# Improving an antibody Fv against a bacterial CPCC protein, one candidate at a time

The target is a cysteine-rich CPCC protein from bacteria, shown here as a sequence that may be only one domain of it. The binder is an antibody Fv, a heavy and a light variable domain. Residues are numbered sequentially along each chain shown.

Target: MFYPCPCCGYLTRIEEEHGTYGICPVCYWEDDELQYREPDLPGGANDESLNEARVHFKKCGACAPMFVNDVRKPLPDEIPINNKK

Starting design, heavy then light chain: VH: DVQLQESGPSLVKPSQTLSLTCSVTGDSISNSGWSWIRKFPGNRLEYMGYVRLFGHTKYNPSLKSRISITRDTSKNQYYLDLNSVTTEDTATYYCANRSLKYWGQGTLVTVSA VL: DIVLTQSPATLSVTPGNSVSLSCRASQSVSLYVHWYQQKSHESPRLLIKYTKKSLSGIPSRFSGSGSGTDFTLSINSVETEDFGMYFCQQVRNSILTFGGGTKLEIK

Predicted starting complex, target first:
Amino acid sequence: MFYPCPCCGYLTRIEEEHGTYGICPVCYWEDDELQYREPDLPGGANDESLNEARVHFKKCGACAPMFVNDVRKPLPDEIPINNKK
Amino acid sequence: DVQLQESGPSLVKPSQTLSLTCSVTGDSISNSGWSWIRKFPGNRLEYMGYVRLFGHTKYNPSLKSRISITRDTSKNQYYLDLNSVTTEDTATYYCANRSLKYWGQGTLVTVSA
Amino acid sequence: DIVLTQSPATLSVTPGNSVSLSCRASQSVSLYVHWYQQKSHESPRLLIKYTKKSLSGIPSRFSGSGSGTDFTLSINSVETEDFGMYFCQQVRNSILTFGGGTKLEIK
């Protein structure tokens, strides 16, 4: 059972609980509990806030531009069934 | 539960490289960060750095030219190399996960001529 | 770099009394402070994360408070097993720094 990354929305997380410091291989978002609960909060485990990281992901494919060449496309089973909306 | 165990030499000569291994059981090291911390005589703790997904690292600036943290996901291990050691590097070395919830037992490394 | 200053360096207390341990950051760390206990010959034990969130299994006599630059660990009715070192840690940036520690010892 995989759970969605709060930055990119792909099913890359193995634990439902947030705050594990797991890193999403699709967007490189690090799972910081406070940044998850307060999406405008910068300067936690991630320099960008969650909302800033979401904008970066839509624009360049990673939570921050510096990671664009490190991340990968989602695997087929990481794509939510309803991702066609 | 995640368990961590440090291994490596207990005595290193000045100017040599201190090399330690952390073996991790109970979780895969692939998708998160893994840390090295040391405790000096006198009880001061120093966060040395971590390695994470894709081999990205972050190092304490006080160590930046001397430290290397690497990993081997096939062995579920990660490593510390500290170059050009001096007696001031004598400490108990701990491995720990990124959140510092899970720690190894620590290994004392003495740097002595 | 963010510097954490813990005070006092040593705190002597009679079991049953309550104590407060101070941690002051050189710049704001918001709520990004953790607290650890380390007893002799043991690894550090995470007590409190993000200023006030206790981990499972931590006795309720431990609590944390503060924000920004000024943080406190409180121990109500100290027990003999509580003696040891206490460290604060900032986790706001990726190089996590520790305070110098407070030694809690029997009076």

Each candidate is made from the reference, meaning the best design so far, and replaces it only if predicted to bind better. All structures here are computed, and every binding change is a structure prediction model's judgment of the modelled interface, not a measurement.

The starting design has no dependable placement on the target, so its contacts cannot be read. What can be read is its sequence: heavy CDR-H2, for example, carries Tyr50, Arg52, Leu53, Phe54, His56 and Lys58, a mix of aromatic, greasy and positively charged side chains.

## 1. Heavy L53F

The heavy L53F variant is predicted to bind less strongly, so the starting design remains the reference. Residue 53 lies in CDR-H2, where the mutation trades a branched aliphatic side chain for a larger, flat aromatic one. Neither version is placed reliably, so no contact can explain the drop.

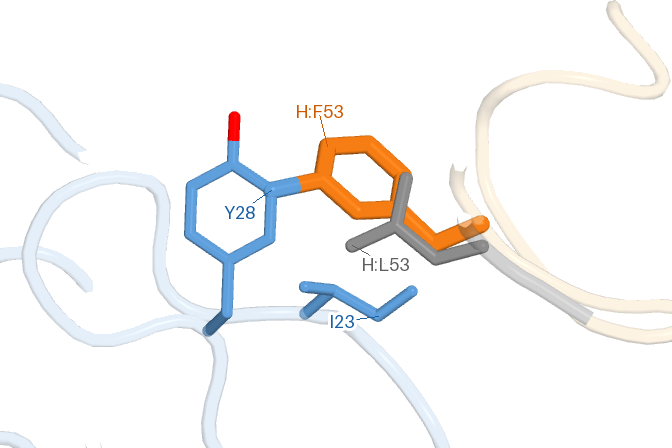
Heavy L53F, old side chain gray and new one orange, with target Ile23 and Tyr28 in blue and the old binder laid onto the new pose. Here and below, any dashes link polar atoms that lie close in one sampled model; the discussion ignores those that don't recur across predictions.

## 2. Heavy R98N/S99F

Consequence of heavy R98N/S99F: weakened binding, by prediction. The reference stands. Both residues sit in CDR-H3. Asparagine removes the positive charge of Arg98, while phenylalanine puts a bulky aromatic ring in place of small, polar Ser99. The poses are again too uncertain to interpret, and the two effects cannot be separated.

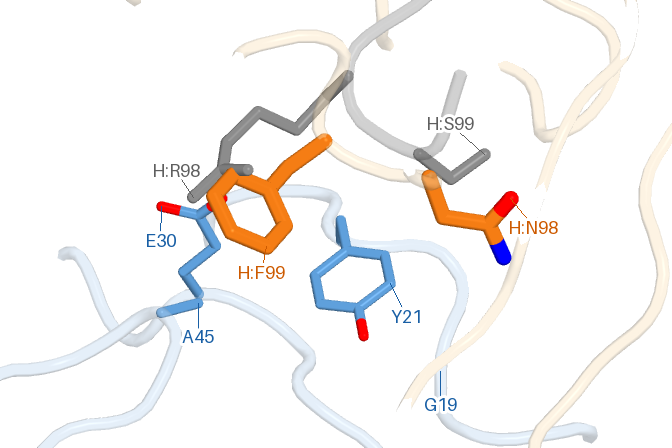
Heavy R98N and S99F, with target Gly19, Tyr21, Glu30 and Ala45.

## 3. Heavy I29M

Where heavy I29M is made, this binder's predicted affinity climbs by a large margin, and the variant becomes the reference. Residue 29 is in CDR-H1. Methionine is still hydrophobic, but unbranched and more flexible than isoleucine. It makes no lasting contact with the target, so the gain is not explained by direct touch. An indirect effect on the loop is possible, though the model does not show one clearly.

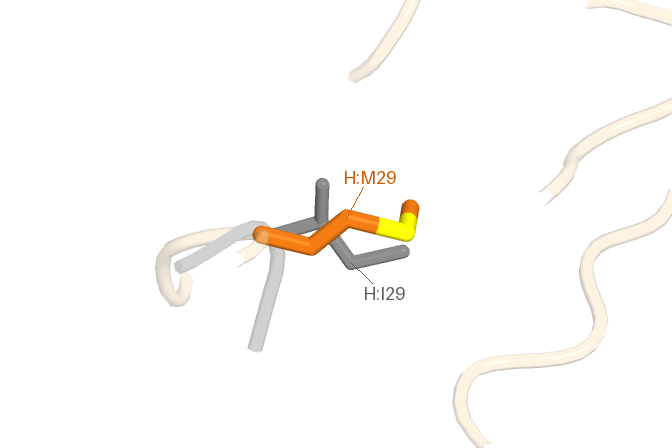
Heavy I29M, with no target residue close enough to be drawn.

## 4. Heavy N31R, light S94G

Should heavy N31R and light S94G be made together, recognition of the target is expected to improve. The pair is carried forward.

In CDR-H1, heavy Asn31 rests against target Ile23. Arg31 bonds with the backbone of Thr12, pairs backbone to backbone with Ile23, lies against Pro25 and forms a salt bridge with Glu78, despite having like-charged Arg72 nearby. In CDR-L3, light Ser94 only grazes Gly44 and Ala45, and Gly94 does little more than touch Gly44. Arginine's reach and charge plausibly help, but the pair was tested together.

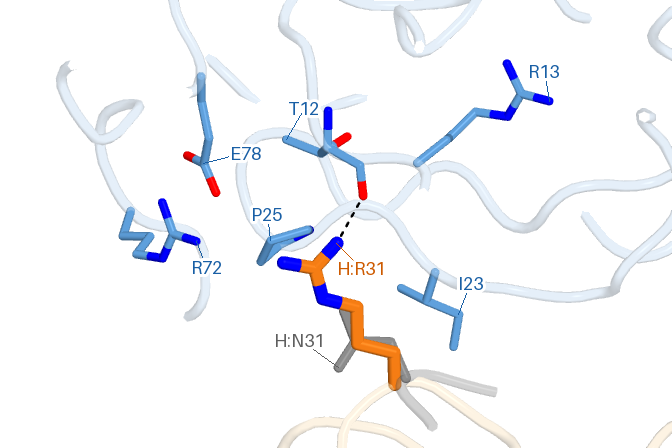
Heavy N31R, with target Thr12, Arg13, Ile23, Pro25, Arg72 and Glu78.

## 5. Heavy R31N/R52K/F54G/H56S

Heavy R31N/R52K/F54G/H56S weakens binding severely, according to the model, and is dropped.

In the reference, Arg31 makes the contacts just described. In CDR-H2, Arg52 packs against target Ile23 and Tyr28, hydrogen-bonds to Tyr28 and forms a salt bridge with Glu30. Phe54 covers Tyr28, Asp70 and Val71, and His56 leans on Tyr28 and Phe67 while hydrogen-bonding to Asp70. The variant has no reliable placement. Losing an aromatic ring at 54 and another at 56 probably costs packing, but four simultaneous mutations leave the blame shared.

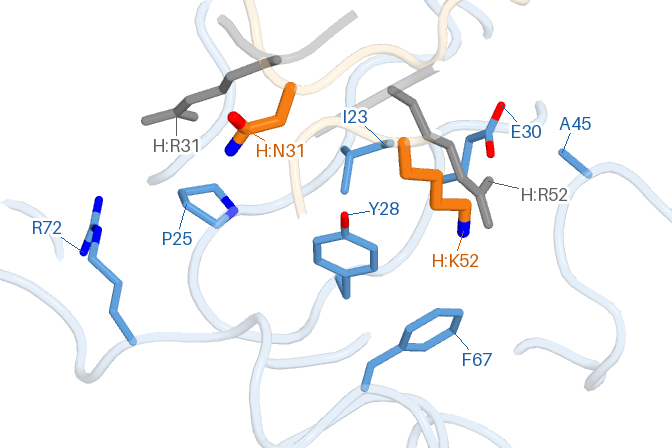
Heavy R31N and R52K, with target Ile23, Pro25, Tyr28, Glu30, Ala45, Phe67 and Arg72.

## 6. Heavy F54K

Should heavy F54K be adopted, the target will be held far more weakly, the model predicts. The reference keeps Phe54.

This mutation tests the CDR-H2 position alone. Phe54 packs on target Tyr28, Asp70 and Val71; Lys54 still reaches Tyr28 and Asp70 but leaves Val71. A charged chain is likely a poor substitute for a hydrophobic ring here, even with acidic Asp70 close by. Neighboring heavy residues gain some contacts, so the contact changes only partly account for so large a fall.

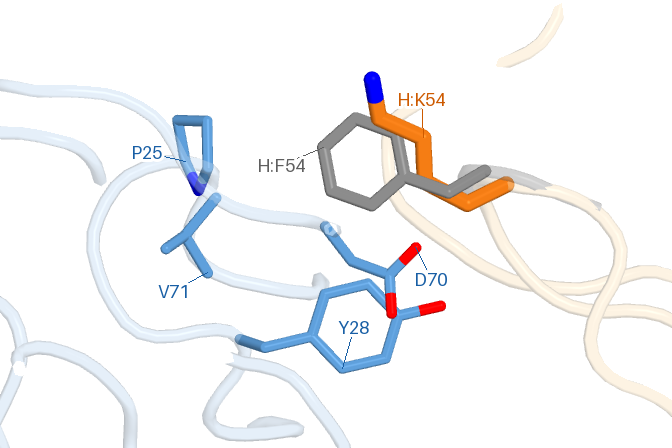
Heavy F54K, with target Pro25, Tyr28, Asp70 and Val71.

## 7. Heavy L53P, light R92Y

The variant with heavy L53P and light R92Y is predicted to bind about as strongly, and the reference is unchanged.

Heavy Leu53 packs on target Ile23 and Tyr28, and its backbone hydrogen-bonds to Tyr28. Pro53 keeps that bond and the Ile23 contact but gives up packing on Tyr28. In CDR-L3, light Arg92 bonds to the backbone of Pro42 and Gly43, whereas Tyr92 merely brushes Leu34. Heavy Lys58 gains bonds to the backbone of Gly44 and Ala45, which may offset these losses.

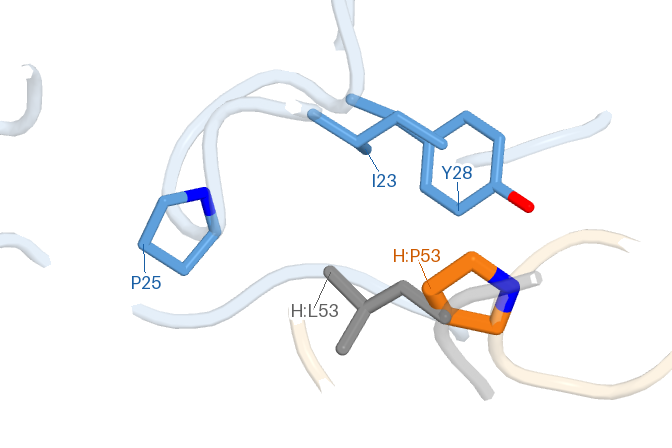
Heavy L53P, with target Ile23, Pro25 and Tyr28.

## 8. Heavy R52K/L53P, light R92Y/N93S

Consequence of heavy R52K/L53P with light R92Y/N93S: strengthened binding, by prediction. All four mutations enter the reference.

Heavy Lys52 preserves the packing on target Ile23 and Tyr28 and the salt bridge with Glu30, but not Arg52's hydrogen bond to Tyr28. Pro53 behaves as before. Light Tyr92 now packs properly on Leu34, while Ser93 loses the contacts Asn93 made with Gly43. The binder also shifts, and heavy Tyr50 gains a hydrogen bond and packing on Glu30. Since L53P and R92Y alone changed little, the gain seems to depend on adding R52K, N93S or both; which one matters is unresolved.

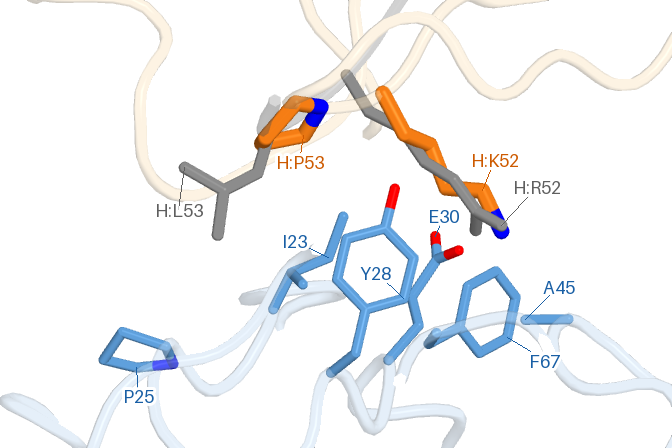
Heavy R52K and L53P, with target Ile23, Pro25, Tyr28, Glu30, Ala45 and Phe67.

## 9. Heavy R98P, light Y32L

Where heavy R98P and light Y32L are made, this binder's predicted affinity slips a long way. Neither is kept.

Heavy Arg98, in CDR-H3, packs on target Tyr21 and forms a salt bridge with Glu30. Light Tyr32, in CDR-L1, packs on Glu33 and Leu34. The variant has no trustworthy pose. Proline cannot supply arginine's charge, a likely loss beside Glu30, but the light-chain change may contribute as well.

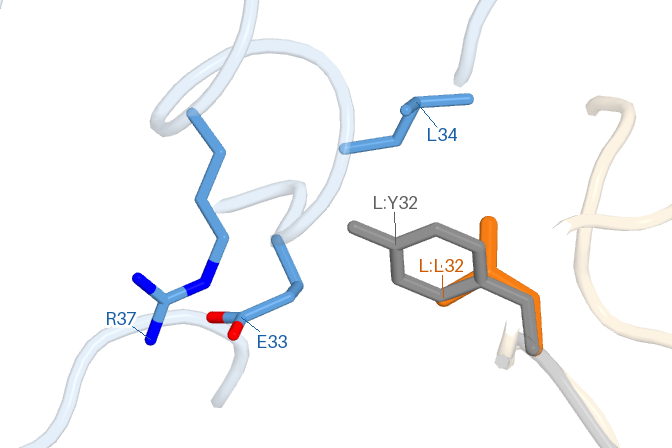
Light Y32L, with target Glu33, Leu34 and Arg37 and the variant laid onto the earlier design's pose.

## 10. Heavy K52P

Should heavy K52P be made, recognition of the target is expected to deteriorate badly. Lys52 stays in the reference.

With only this CDR-H2 residue altered, the model no longer places the binder reliably. Lys52 had packed on target Ile23 and Tyr28 and formed a salt bridge with Glu30. Proline is uncharged and cannot replace that salt bridge, which probably accounts for part of the loss.

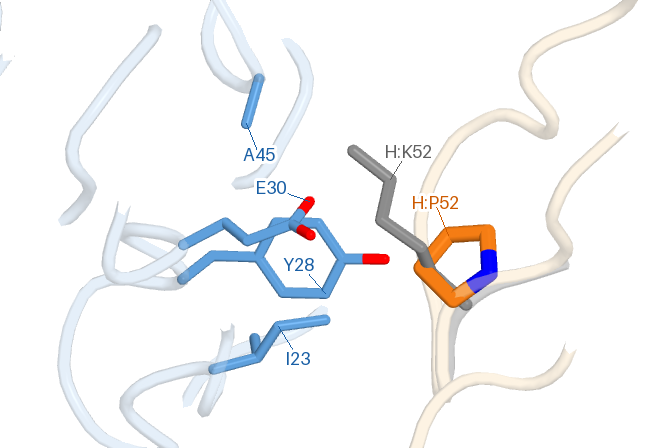
Heavy K52P, with target Ile23, Tyr28, Glu30 and Ala45 and the variant laid onto the earlier design's pose.

## 11. Heavy Y50W

Heavy Y50W greatly weakens predicted binding, and the reference retains Tyr50.

Tyr50, in CDR-H2, hydrogen-bonds to target Glu30 and packs against it. Trp50 keeps an aromatic ring but makes no lasting contact. Lys58 also loses its bonds to the backbone of Gly44 and Ala45, and Arg31 leaves Pro25. The larger ring probably does not fit where tyrosine did.

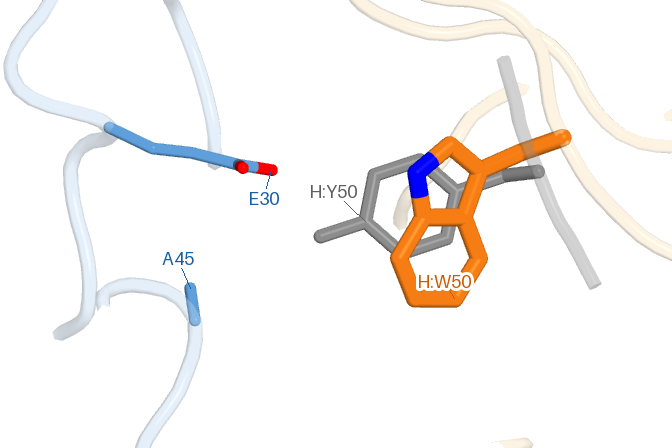
Heavy Y50W, with target Glu30 and Ala45.

## 12. Heavy S32Y/K52Y/R98Y/S99T

Should heavy S32Y/K52Y/R98Y/S99T be adopted, the target will be held much more weakly, by the model's estimate. The set is rejected.

Lys52 and Arg98 both form salt bridges with target Glu30, while Ser32 and Ser99 make only glancing contacts around Tyr21. With all four replaced, no clear binding pose remains. Tyrosine can pack and hydrogen-bond but is neutral, so losing two positive charges near Glu30 is a likely factor, though not an isolated one.

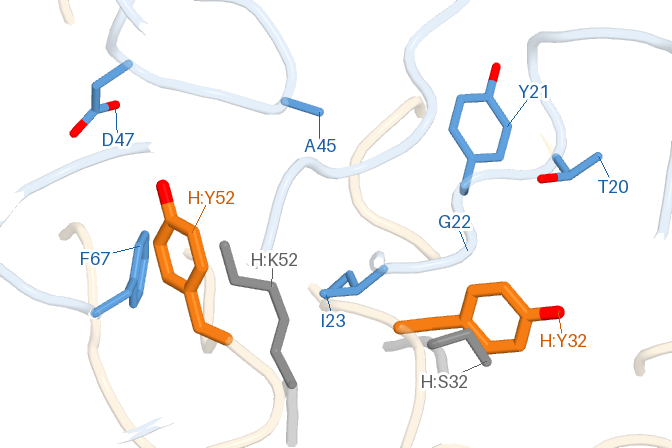
Heavy S32Y and K52Y, with target Thr20, Tyr21, Gly22, Ile23, Ala45, Asp47 and Phe67.

## 13. Heavy P53V/S99T

The heavy P53V/S99T variant is predicted to bind far less strongly, leaving the reference as it was.

Val53 packs on target Ile23 and also on Tyr28, but the backbone hydrogen bond that Pro53 made to Tyr28 is gone. Phe54's backbone now makes one instead. Thr99, like Ser99, has only a marginal contact at Tyr21, and Arg31 no longer packs on Pro25. These mixed changes do not explain the size of the fall.

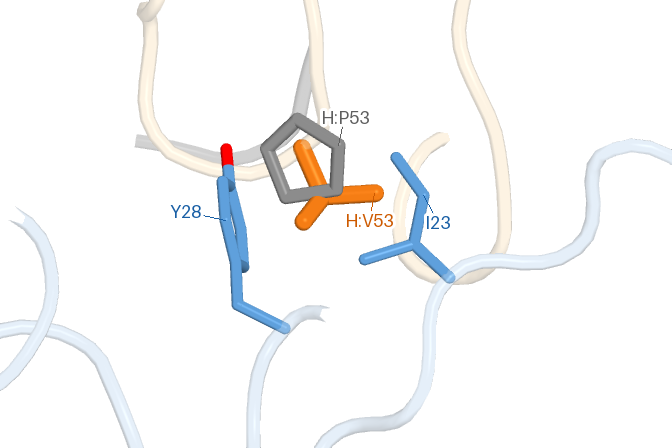
Heavy P53V, with target Ile23 and Tyr28.

## 14. Heavy H56G

Consequence of heavy H56G: severely weakened binding, as modelled. His56 is retained.

His56, in CDR-H2, packs on target Tyr28 and Phe67 and hydrogen-bonds to Asp70. Glycine has no side chain to do either, and the single change leaves the binder without a dependable placement. The loss of both aromatic and polar contacts is a reasonable explanation.

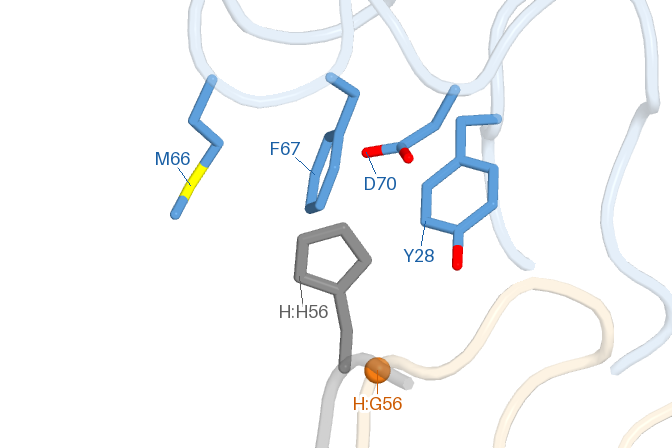
Heavy H56G, with target Tyr28, Met66, Phe67 and Asp70.

## 15. Heavy P53W/F54D/K58G, light V91T

Where heavy P53W/F54D/K58G and light V91T are made, predicted affinity drops heavily. The reference does not change.

Heavy Pro53 packs on target Ile23, and Phe54 on Asp70. Lys58 bonds to the backbone of Gly44 and Ala45 and forms a salt bridge with Asp47. Light Val91 just meets Tyr21. No firm pose survives the change. Asp54 would bring negative charge toward Asp70, and Gly58 removes a positive charge near Asp47; both are plausible harms, but they cannot be weighed separately.

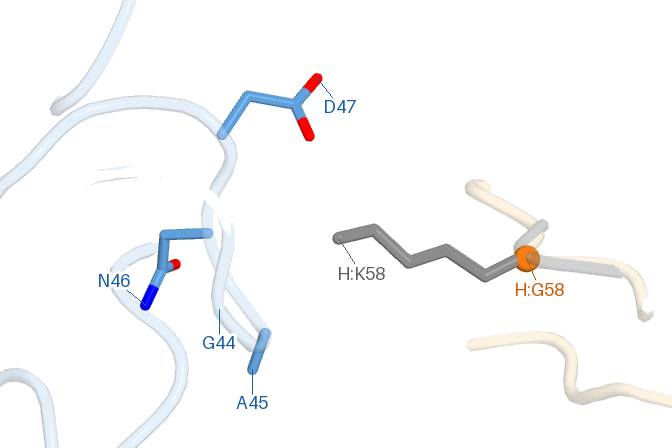
Heavy K58G, with target Gly44, Ala45, Asn46 and Asp47 and the variant laid onto the earlier design's pose.

## 16. Heavy R31G/S32R, light Y92W/G94A

Should heavy R31G/S32R and light Y92W/G94A be made, recognition of the target is predicted to deteriorate. The reference holds.

Gly31 retains only a faint contact with target Ile23, losing Arg31's bonds to Thr12 and Ile23 and its packing on Pro25. Arg32, one position along, does not recover them. Light Trp92 still packs on Leu34, and Ala94 gains packing on Gly44. The heavy-chain losses look the more likely cause, but the mutations were not tested apart.

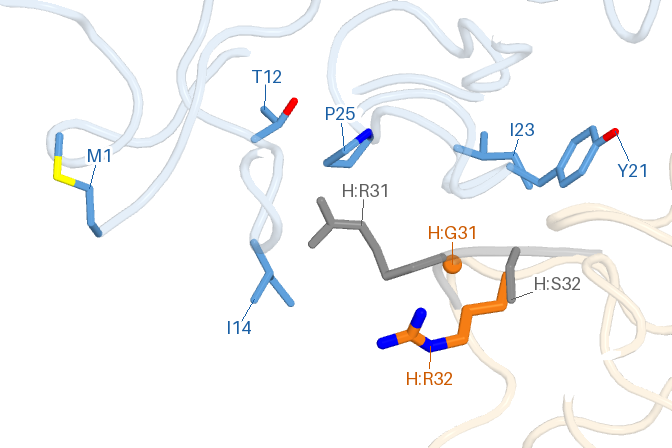
Heavy R31G and S32R, with target Met1, Thr12, Ile14, Tyr21, Ile23 and Pro25.

## 17. Heavy P53I, light Y32F

Heavy P53I with light Y32F weakens binding markedly in the prediction, and is not adopted.

Ile53 still packs on target Ile23 but lacks Pro53's backbone hydrogen bond to Tyr28. Light Phe32 stays on Leu34 but leaves Glu33 for Leu41, Gly43 and Gly44. The whole binder shifts, and heavy Tyr50 loses its contacts with Glu30, a probable contributor. Which mutation drives the shift is unknown.

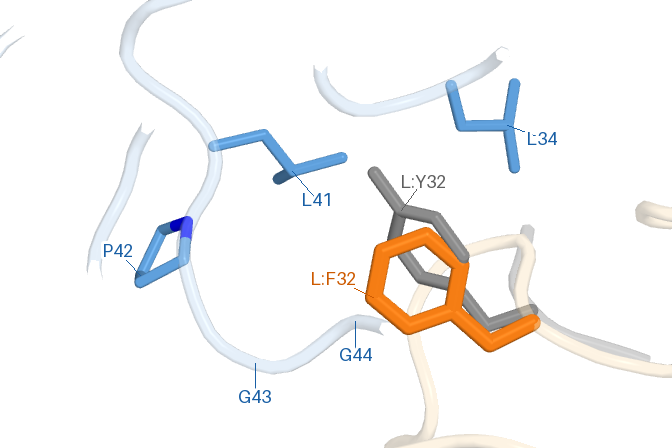
Light Y32F, with target Leu34, Leu41, Pro42, Gly43 and Gly44 and the old binder laid onto the new pose.

## The final design

The best design is the candidate from section 8, predicted to bind far better than the start and now confidently placed by the model. It carries heavy I29M, N31R, R52K and L53P, and light R92Y, N93S and S94G.

Final design, heavy then light chain: VH: DVQLQESGPSLVKPSQTLSLTCSVTGDSMSRSGWSWIRKFPGNRLEYMGYVKPFGHTKYNPSLKSRISITRDTSKNQYYLDLNSVTTEDTATYYCANRSLKYWGQGTLVTVSA VL: DIVLTQSPATLSVTPGNSVSLSCRASQSVSLYVHWYQQKSHESPRLLIKYTKKSLSGIPSRFSGSGSGTDFTLSINSVETEDFGMYFCQQVYSGILTFGGGTKLEIK

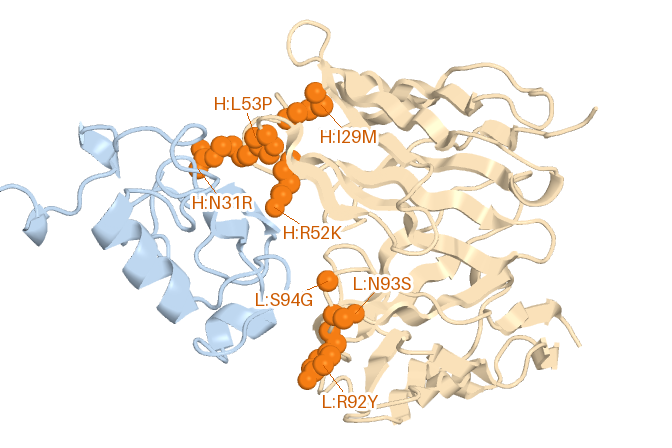
The whole final complex, target pale blue and binder pale orange, with the side chains that differ from the start as orange spheres.

## What this target wants from a binder

The predictions favor a heavy chain that brings positive charge to an acidic site. Position 52 needs a positively charged side chain that can pair with target Glu30: lysine serves, arginine also worked in an earlier reference, and proline alone was very costly. Arg98 supports the same site, and Lys58 addresses Asp47 and the nearby backbone, though both were altered only alongside other mutations.

Aromatic residues belong around that charge. Heavy Tyr50 should stay tyrosine, since even tryptophan was predicted to be costly. Phe54 is favored over lysine, and His56 over glycine. At position 53, leucine and proline both serve; phenylalanine did worse in the starting design, while valine, isoleucine and tryptophan appeared only in losing combinations.

In CDR-H1, Arg31 is favored for its contacts with Thr12, Ile23 and Pro25, with the caution that it was never tested alone. Met29 brings a large predicted gain without touching the target, a reminder that contacts do not tell the whole story.

On the light chain, Tyr32 and Tyr92 pack around Leu34. Tyr32 seems worth keeping, though its replacements were always paired with heavy-chain changes. Light Lys49 and Lys53 pair with Glu17, and light Tyr50 meets Gly19 and Glu33; none of these three was tested.

What to avoid, then, is removing positive charge near Glu30, stripping side chains from CDR-H2, or assuming that a similar residue will fit equally well.